# A nanobody against a response regulator

The target is a response regulator transcription factor from the Terrabacteria group, possibly a single domain of it.

Target sequence: MAAGEAVYGPHVARRLKAFFTAGAGMAAKPFPELSDGEREVLRLVAAGLGNQAIAQRLHLSEKTVRNRVSTIFTKLDVANRAEAIVKARQGGLN

The binder was a 113-residue nanobody, numbered sequentially along its chain.

Starting sequence: DVQLVESGGGLVQPGGSLRLSCAASESIAYIDTMAWYRQGPGEQRELVAVITSGGSTGYADSVKGRFTISRDNAKNMVYLLMSNLRPEDTAVYYCNRDYNSPWGQGTQVTVSS

The site had two parts on the target: a helix end and loop spanning V45 to G50, and a helix running from R81 to Q90, preceded by N80. All structures and changes in binding described here were computed, and none was measured.

The starting design served as the first lead. Its framework L47 rested against target V86 and R89, while in CDR2 its V50 met A82, I85 and V86, its T52 met A82, and its S56 lay against N80 and hydrogen-bonded to the A82 backbone. In CDR3, Y99 reached target N94.

## The CDR loops along the R81 helix

Predicted affinity following T57->S, G58->I and Y59->S turned out far lower. These CDR2 residues had only grazed the target around A82 and V86, and the variant could not be placed reliably. A branched isoleucine may have needed more room than glycine left.

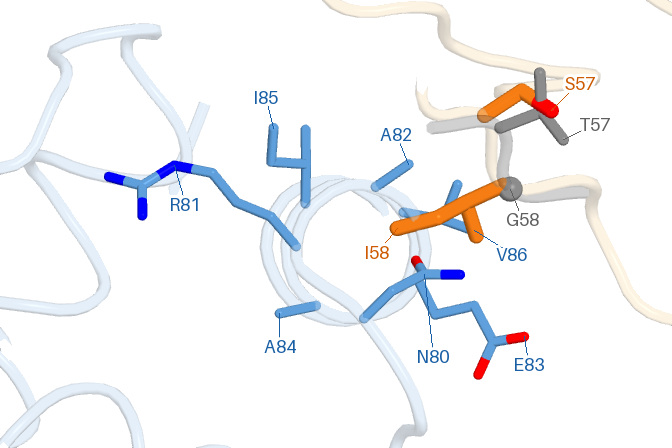
G58->I and T57->S overlaid on the earlier pose near target N80 to V86, with old side chains gray, new ones orange and target residues blue. These views use one predicted model apiece and draw its polar contacts as dashes; some don't hold up in repeat predictions, and the text doesn't count them.

According to the prediction, the variant with T33->M, G58->Q and Y99->N bound far worse than the current lead. Its position on the target was uncertain. It had lengthened the side chains at 33 and 58 and given up the ring that met target N94, any of which might have mattered.

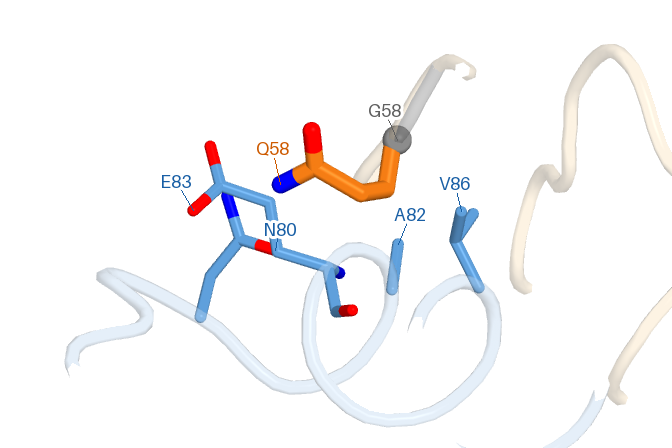
G58->Q overlaid on the earlier pose beside target N80, A82, E83 and V86.

Once D32->E, A35->I and Y99->L were introduced, the design became a tighter predicted binder and the new lead. In CDR1, D32 had only brushed target G48, whereas the longer E32 lay against G50 and formed a salt bridge with R81. L99 settled against target R89 instead of N94, and I35 lightly touched I85. Both the charge pair and the leucine contact were plausible contributors.

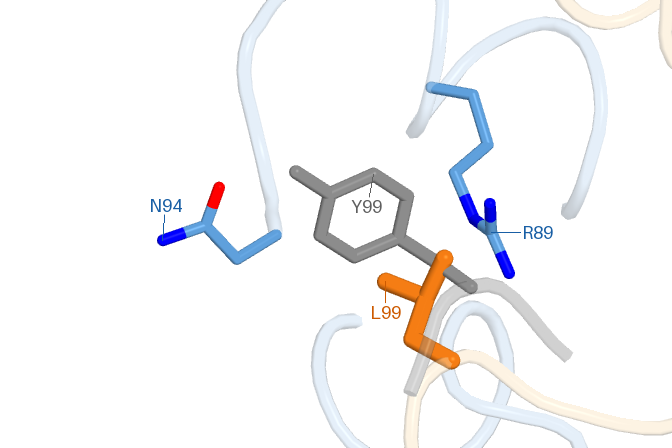
Y99->L near target R89 and N94, with the old binder overlaid on the new pose.

With G58->P, R97->H and D98->N, the prediction was much looser binding, and no dependable pose emerged. Binder R97 and D98 had barely reached target G48 and A47, so lost contacts explained little. Proline may have strained the CDR2 backbone.

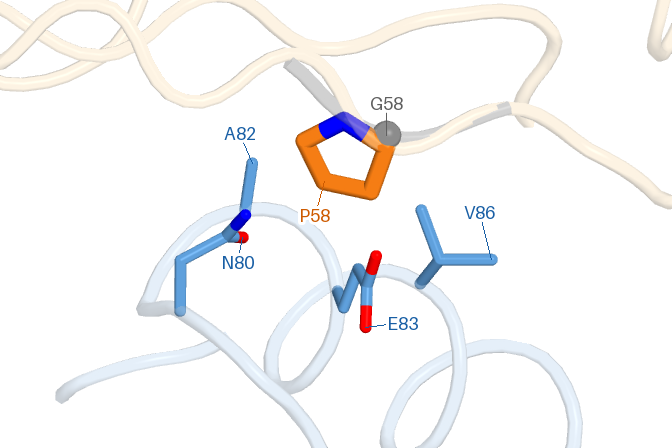
G58->P overlaid on the earlier pose beside target N80, A82, E83 and V86.

## CDR2 and the surface around A82

Computed affinity following T52->V, S56->E and G58->A turned out higher, and this variant became the lead. V52 kept threonine's contacts with target R81 and A82 while replacing a hydroxyl with a methyl. E56 stayed against N80 but lacked serine's bond to the A82 backbone. A58 now sat firmly against A82, E83 and V86, suggesting that a methyl group filled a shallow gap, although its contribution was not isolated.

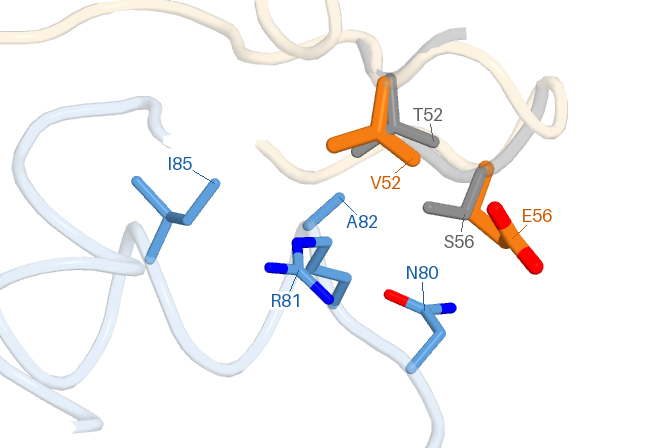
T52->V and S56->E beside target N80, R81, A82 and I85.

The variant carrying T33->I, A58->F and R97->Y was predicted to bind far worse than the current lead, and its pose was unresolved. Binder T33 had hydrogen-bonded to the target G48 backbone, which an isoleucine side chain cannot do. Phenylalanine was also probably too large for the space at 58.

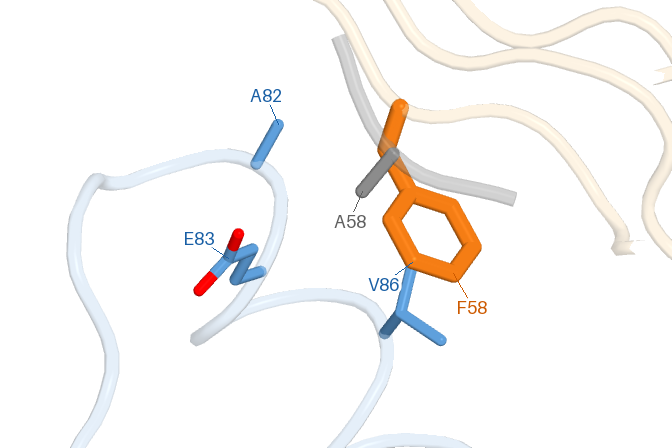
A58->F facing target A82, E83 and V86.

Once E56->S, A58->G and L99->Y restored those starting residues, the design became a much weaker predicted binder. S56 still met target N80 and Y99 met R89, but G58 only skimmed A82 and V86, and a hydrogen bond from binder Y37 to R89 disappeared. The thinner contact fitted the idea that the methyl at 58 was useful.

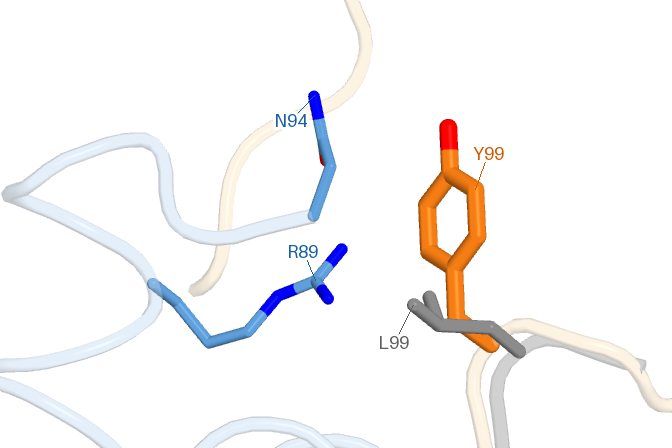
L99->Y near target R89 and N94.

Introducing V52->I, E56->D and A58->I gave far looser computed binding, without a trustworthy pose. Positions 52 and 58 were both already in contact with target A82, so enlarging them together may have held CDR2 off the helix.

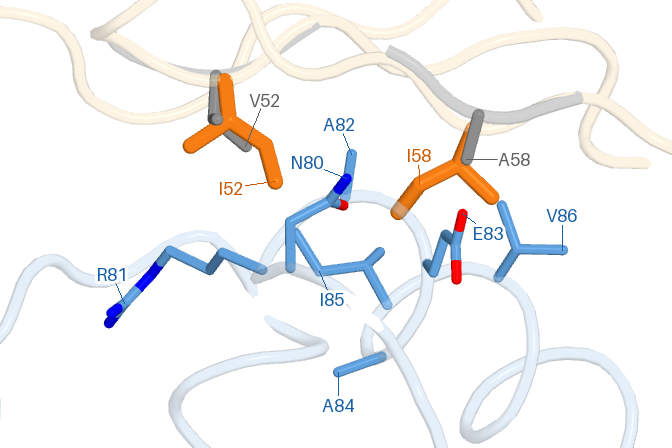
A58->I and V52->I overlaid on the earlier pose along target N80 to V86.

Predicted affinity following E32->D, E56->D and A58->V turned out far lower, and the placement was again uncertain. The aspartates kept their charge but lost reach, which may have cost position 32 its salt bridge with target R81. Even valine may have been too bulky at 58.

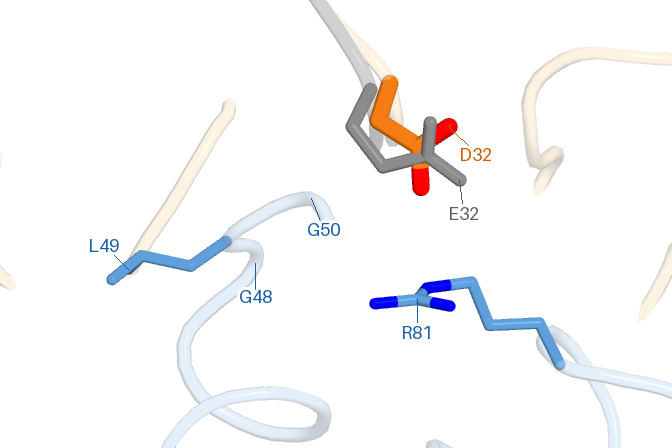
E32->D overlaid on the earlier pose near target G48, L49, G50 and R81.

## The V45 to G50 backbone and the neighbouring helix

According to the prediction, the variant with T33->Q, I35->A, Y59->H and D98->G bound better than the current lead, which it replaced. Where binder T33 had bonded to the target G48 backbone, the longer Q33 reached that of V45 while still lying against G48. A35 made no lasting contact, and H59 and G98 remained marginal.

Binder L99 left target R89 for G48 and L49 and formed a backbone-to-backbone hydrogen bond with A47, perhaps because glycine at 98 let CDR3 bend differently. E32 lost its salt bridge with R81, so the predicted gain did not require that pairing.

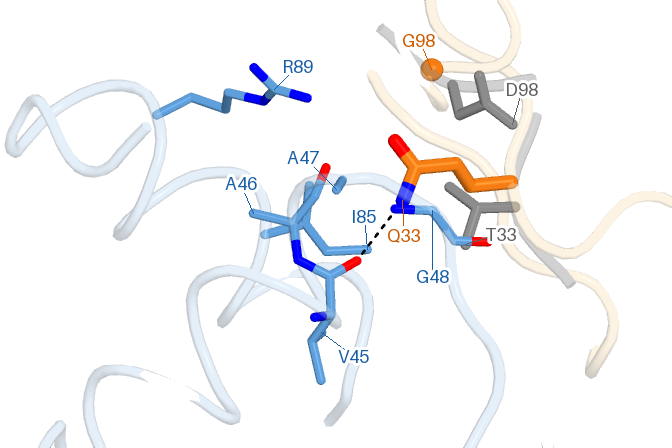
T33->Q and D98->G near target V45 to G48, I85 and R89.

Once V50->T, E56->L and H59->L were introduced, the design became a much weaker predicted binder. The substituted positions kept their partners, but binder Q33 lost its bond to target V45, and L99 traded G48 for side contact with A47. T50 put a hydroxyl against nonpolar A82 and I85, and L56 put a hydrocarbon beside polar N80. Either mismatch might have shifted the binder.

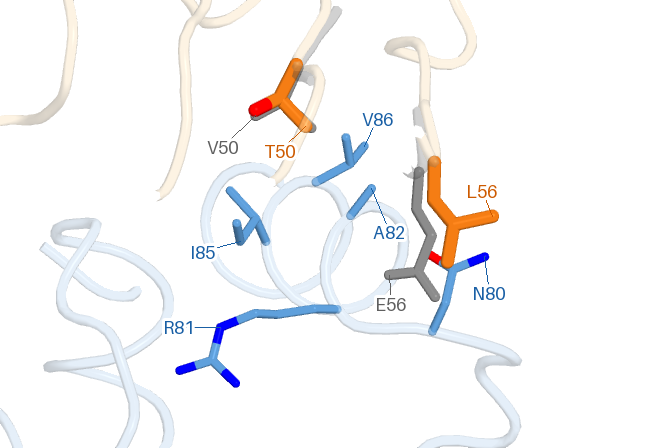
V50->T and E56->L beside target N80, R81, A82, I85 and V86.

With E32->K, V50->T and L99->N, modelled binding was far looser and no pose was convincing. Lysine brought positive charge near target R81, while the other substitutions made nonpolar contacts more polar. Asparagine could in principle keep the backbone bond to target A47, but would probably suit L49 less well than leucine.

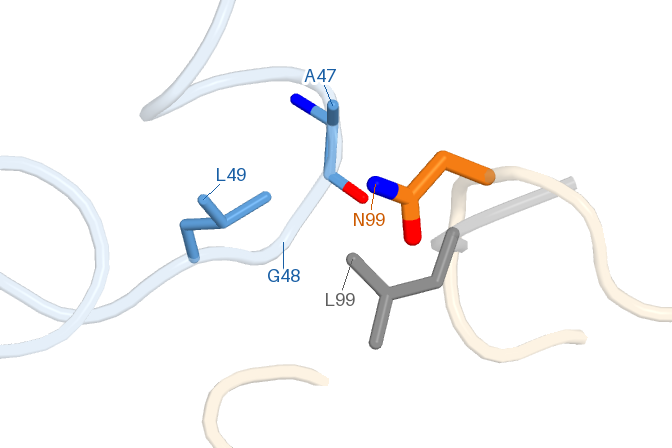
L99->N overlaid on the earlier pose beside target A47, G48 and L49.

## CDR3 and CDR1 around G48

Computed affinity following E32->I, R97->D, G98->R and L99->F turned out far lower, with no reliable placement. Binder R97 had lacked a steady contact, but G98 and L99 had lain near target A47 and G48. Larger side chains there may have obstructed the close approach of the two backbones.

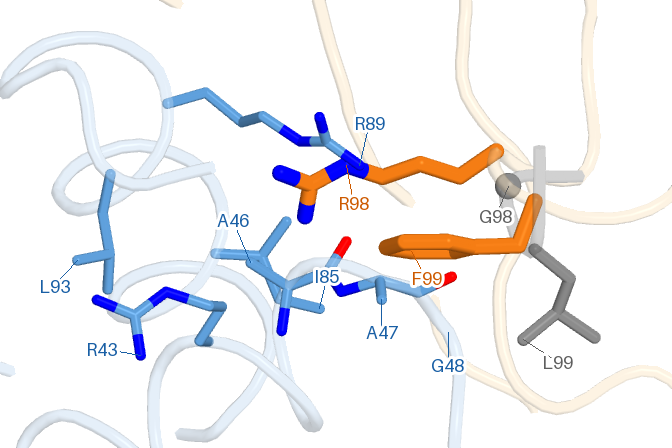
L99->F and G98->R overlaid on the earlier pose near target R43, A46 to G48, I85 and R89.

The variant with E32->Y, R97->F and G98->S was predicted to bind far worse than the current lead, and its pose remained in doubt. Tyrosine replaced the glutamate against target G50, and serine may have restricted CDR3. The earlier contacts did not single out a cause.

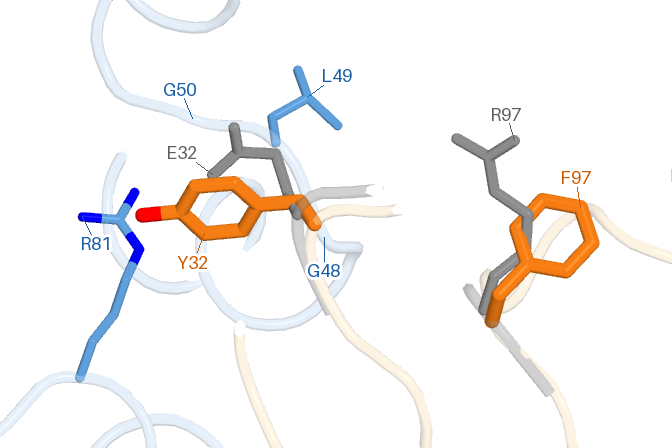
E32->Y and R97->F near target G48, L49, G50 and R81.

Once Q33->D, V50->A, E56->N and G98->D were introduced, the design became a much weaker predicted binder with no well-defined pose. Aspartate at 33 was shorter than glutamine and could not donate a side-chain hydrogen bond to the target V45 backbone. Alanine at binder position 50 offered less surface to A82 and I85.

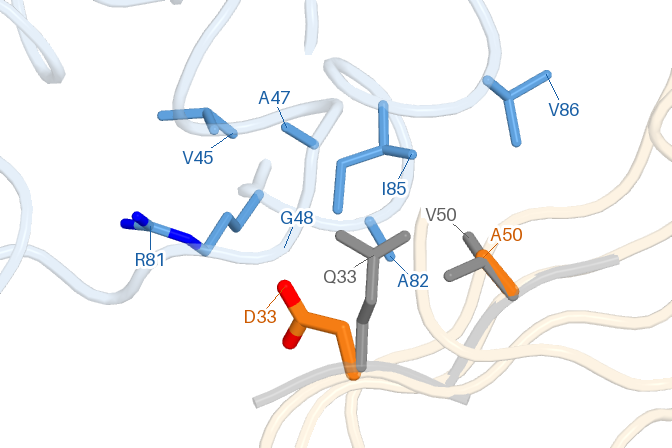
Q33->D and V50->A overlaid on the earlier pose near target V45, G48, A82 and I85.

Introducing V50->L, R97->M, G98->N and L99->M gave far looser predicted binding. Binder L50 still met target A82 and I85, M97 made no steady contact, and N98 grazed A47 and G48. M99 lay against A47 and R89, without leucine's backbone bond or its contacts with G48 and L49. Q33 gained bonds to target R89 and the A46 backbone, and E32 met G48, but these evidently did not compensate.

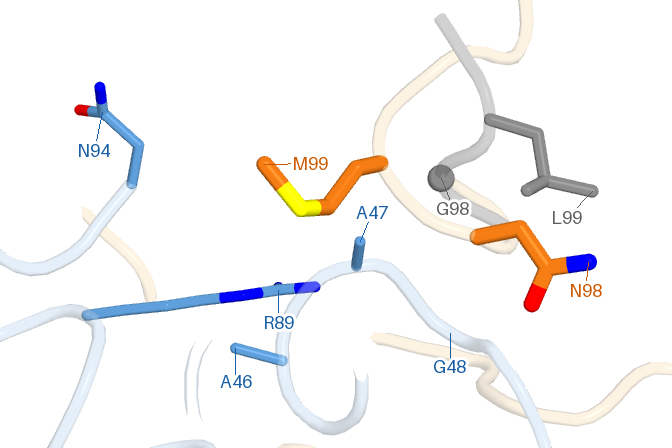
L99->M and G98->N near target A46, A47, G48, R89 and N94, with the old binder overlaid on the new pose.

## The whole interface

The best design was the lead established by T33->Q, I35->A, Y59->H and D98->G. It differed from the start by D32->E, T33->Q, T52->V, S56->E, G58->A, Y59->H, D98->G and Y99->L. It was predicted to bind far better than the starting design, and its modelled interface was confident.

Final sequence: DVQLVESGGGLVQPGGSLRLSCAASESIAYIEQMAWYRQGPGEQRELVAVIVSGGETAHADSVKGRFTISRDNAKNMVYLLMSNLRPEDTAVYYCNRGLNSPWGQGTQVTVSS

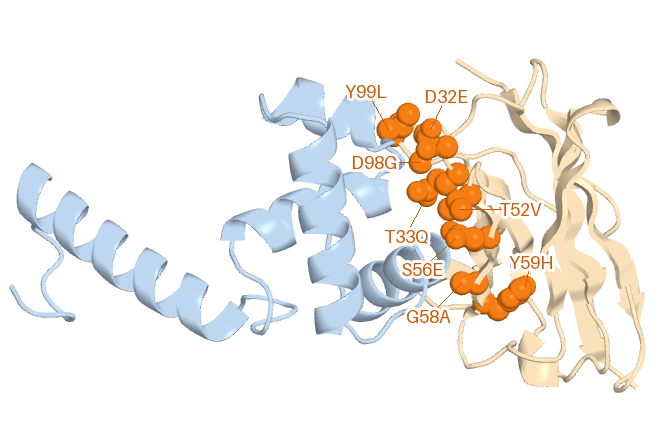
The final complex, with the target pale blue, the binder pale orange and side chains that differ from the start as orange spheres.

Along the target helix, the predictions favored compact nonpolar side chains: binder V50 against A82 and I85, V52 against A82, and A58 against A82, E83 and V86. Framework L47, never varied, covered V86 and R89, and E56 lay beside N80.

At the target loop, they favored reach and access to the backbone. Binder E32 met G50, Q33 hydrogen-bonded to the V45 backbone, and L99, preceded by a flexible G98, paired with the A47 backbone while resting on G48 and L49.

They disfavored variants with anything larger than alanine at binder position 58, a replacement for valine at 50, or a departure from E32 or from G98 and L99 once these were in place. Because substitutions always came in groups, these preferences were inferences from combinations, with the size limit at 58 the most repeatedly supported.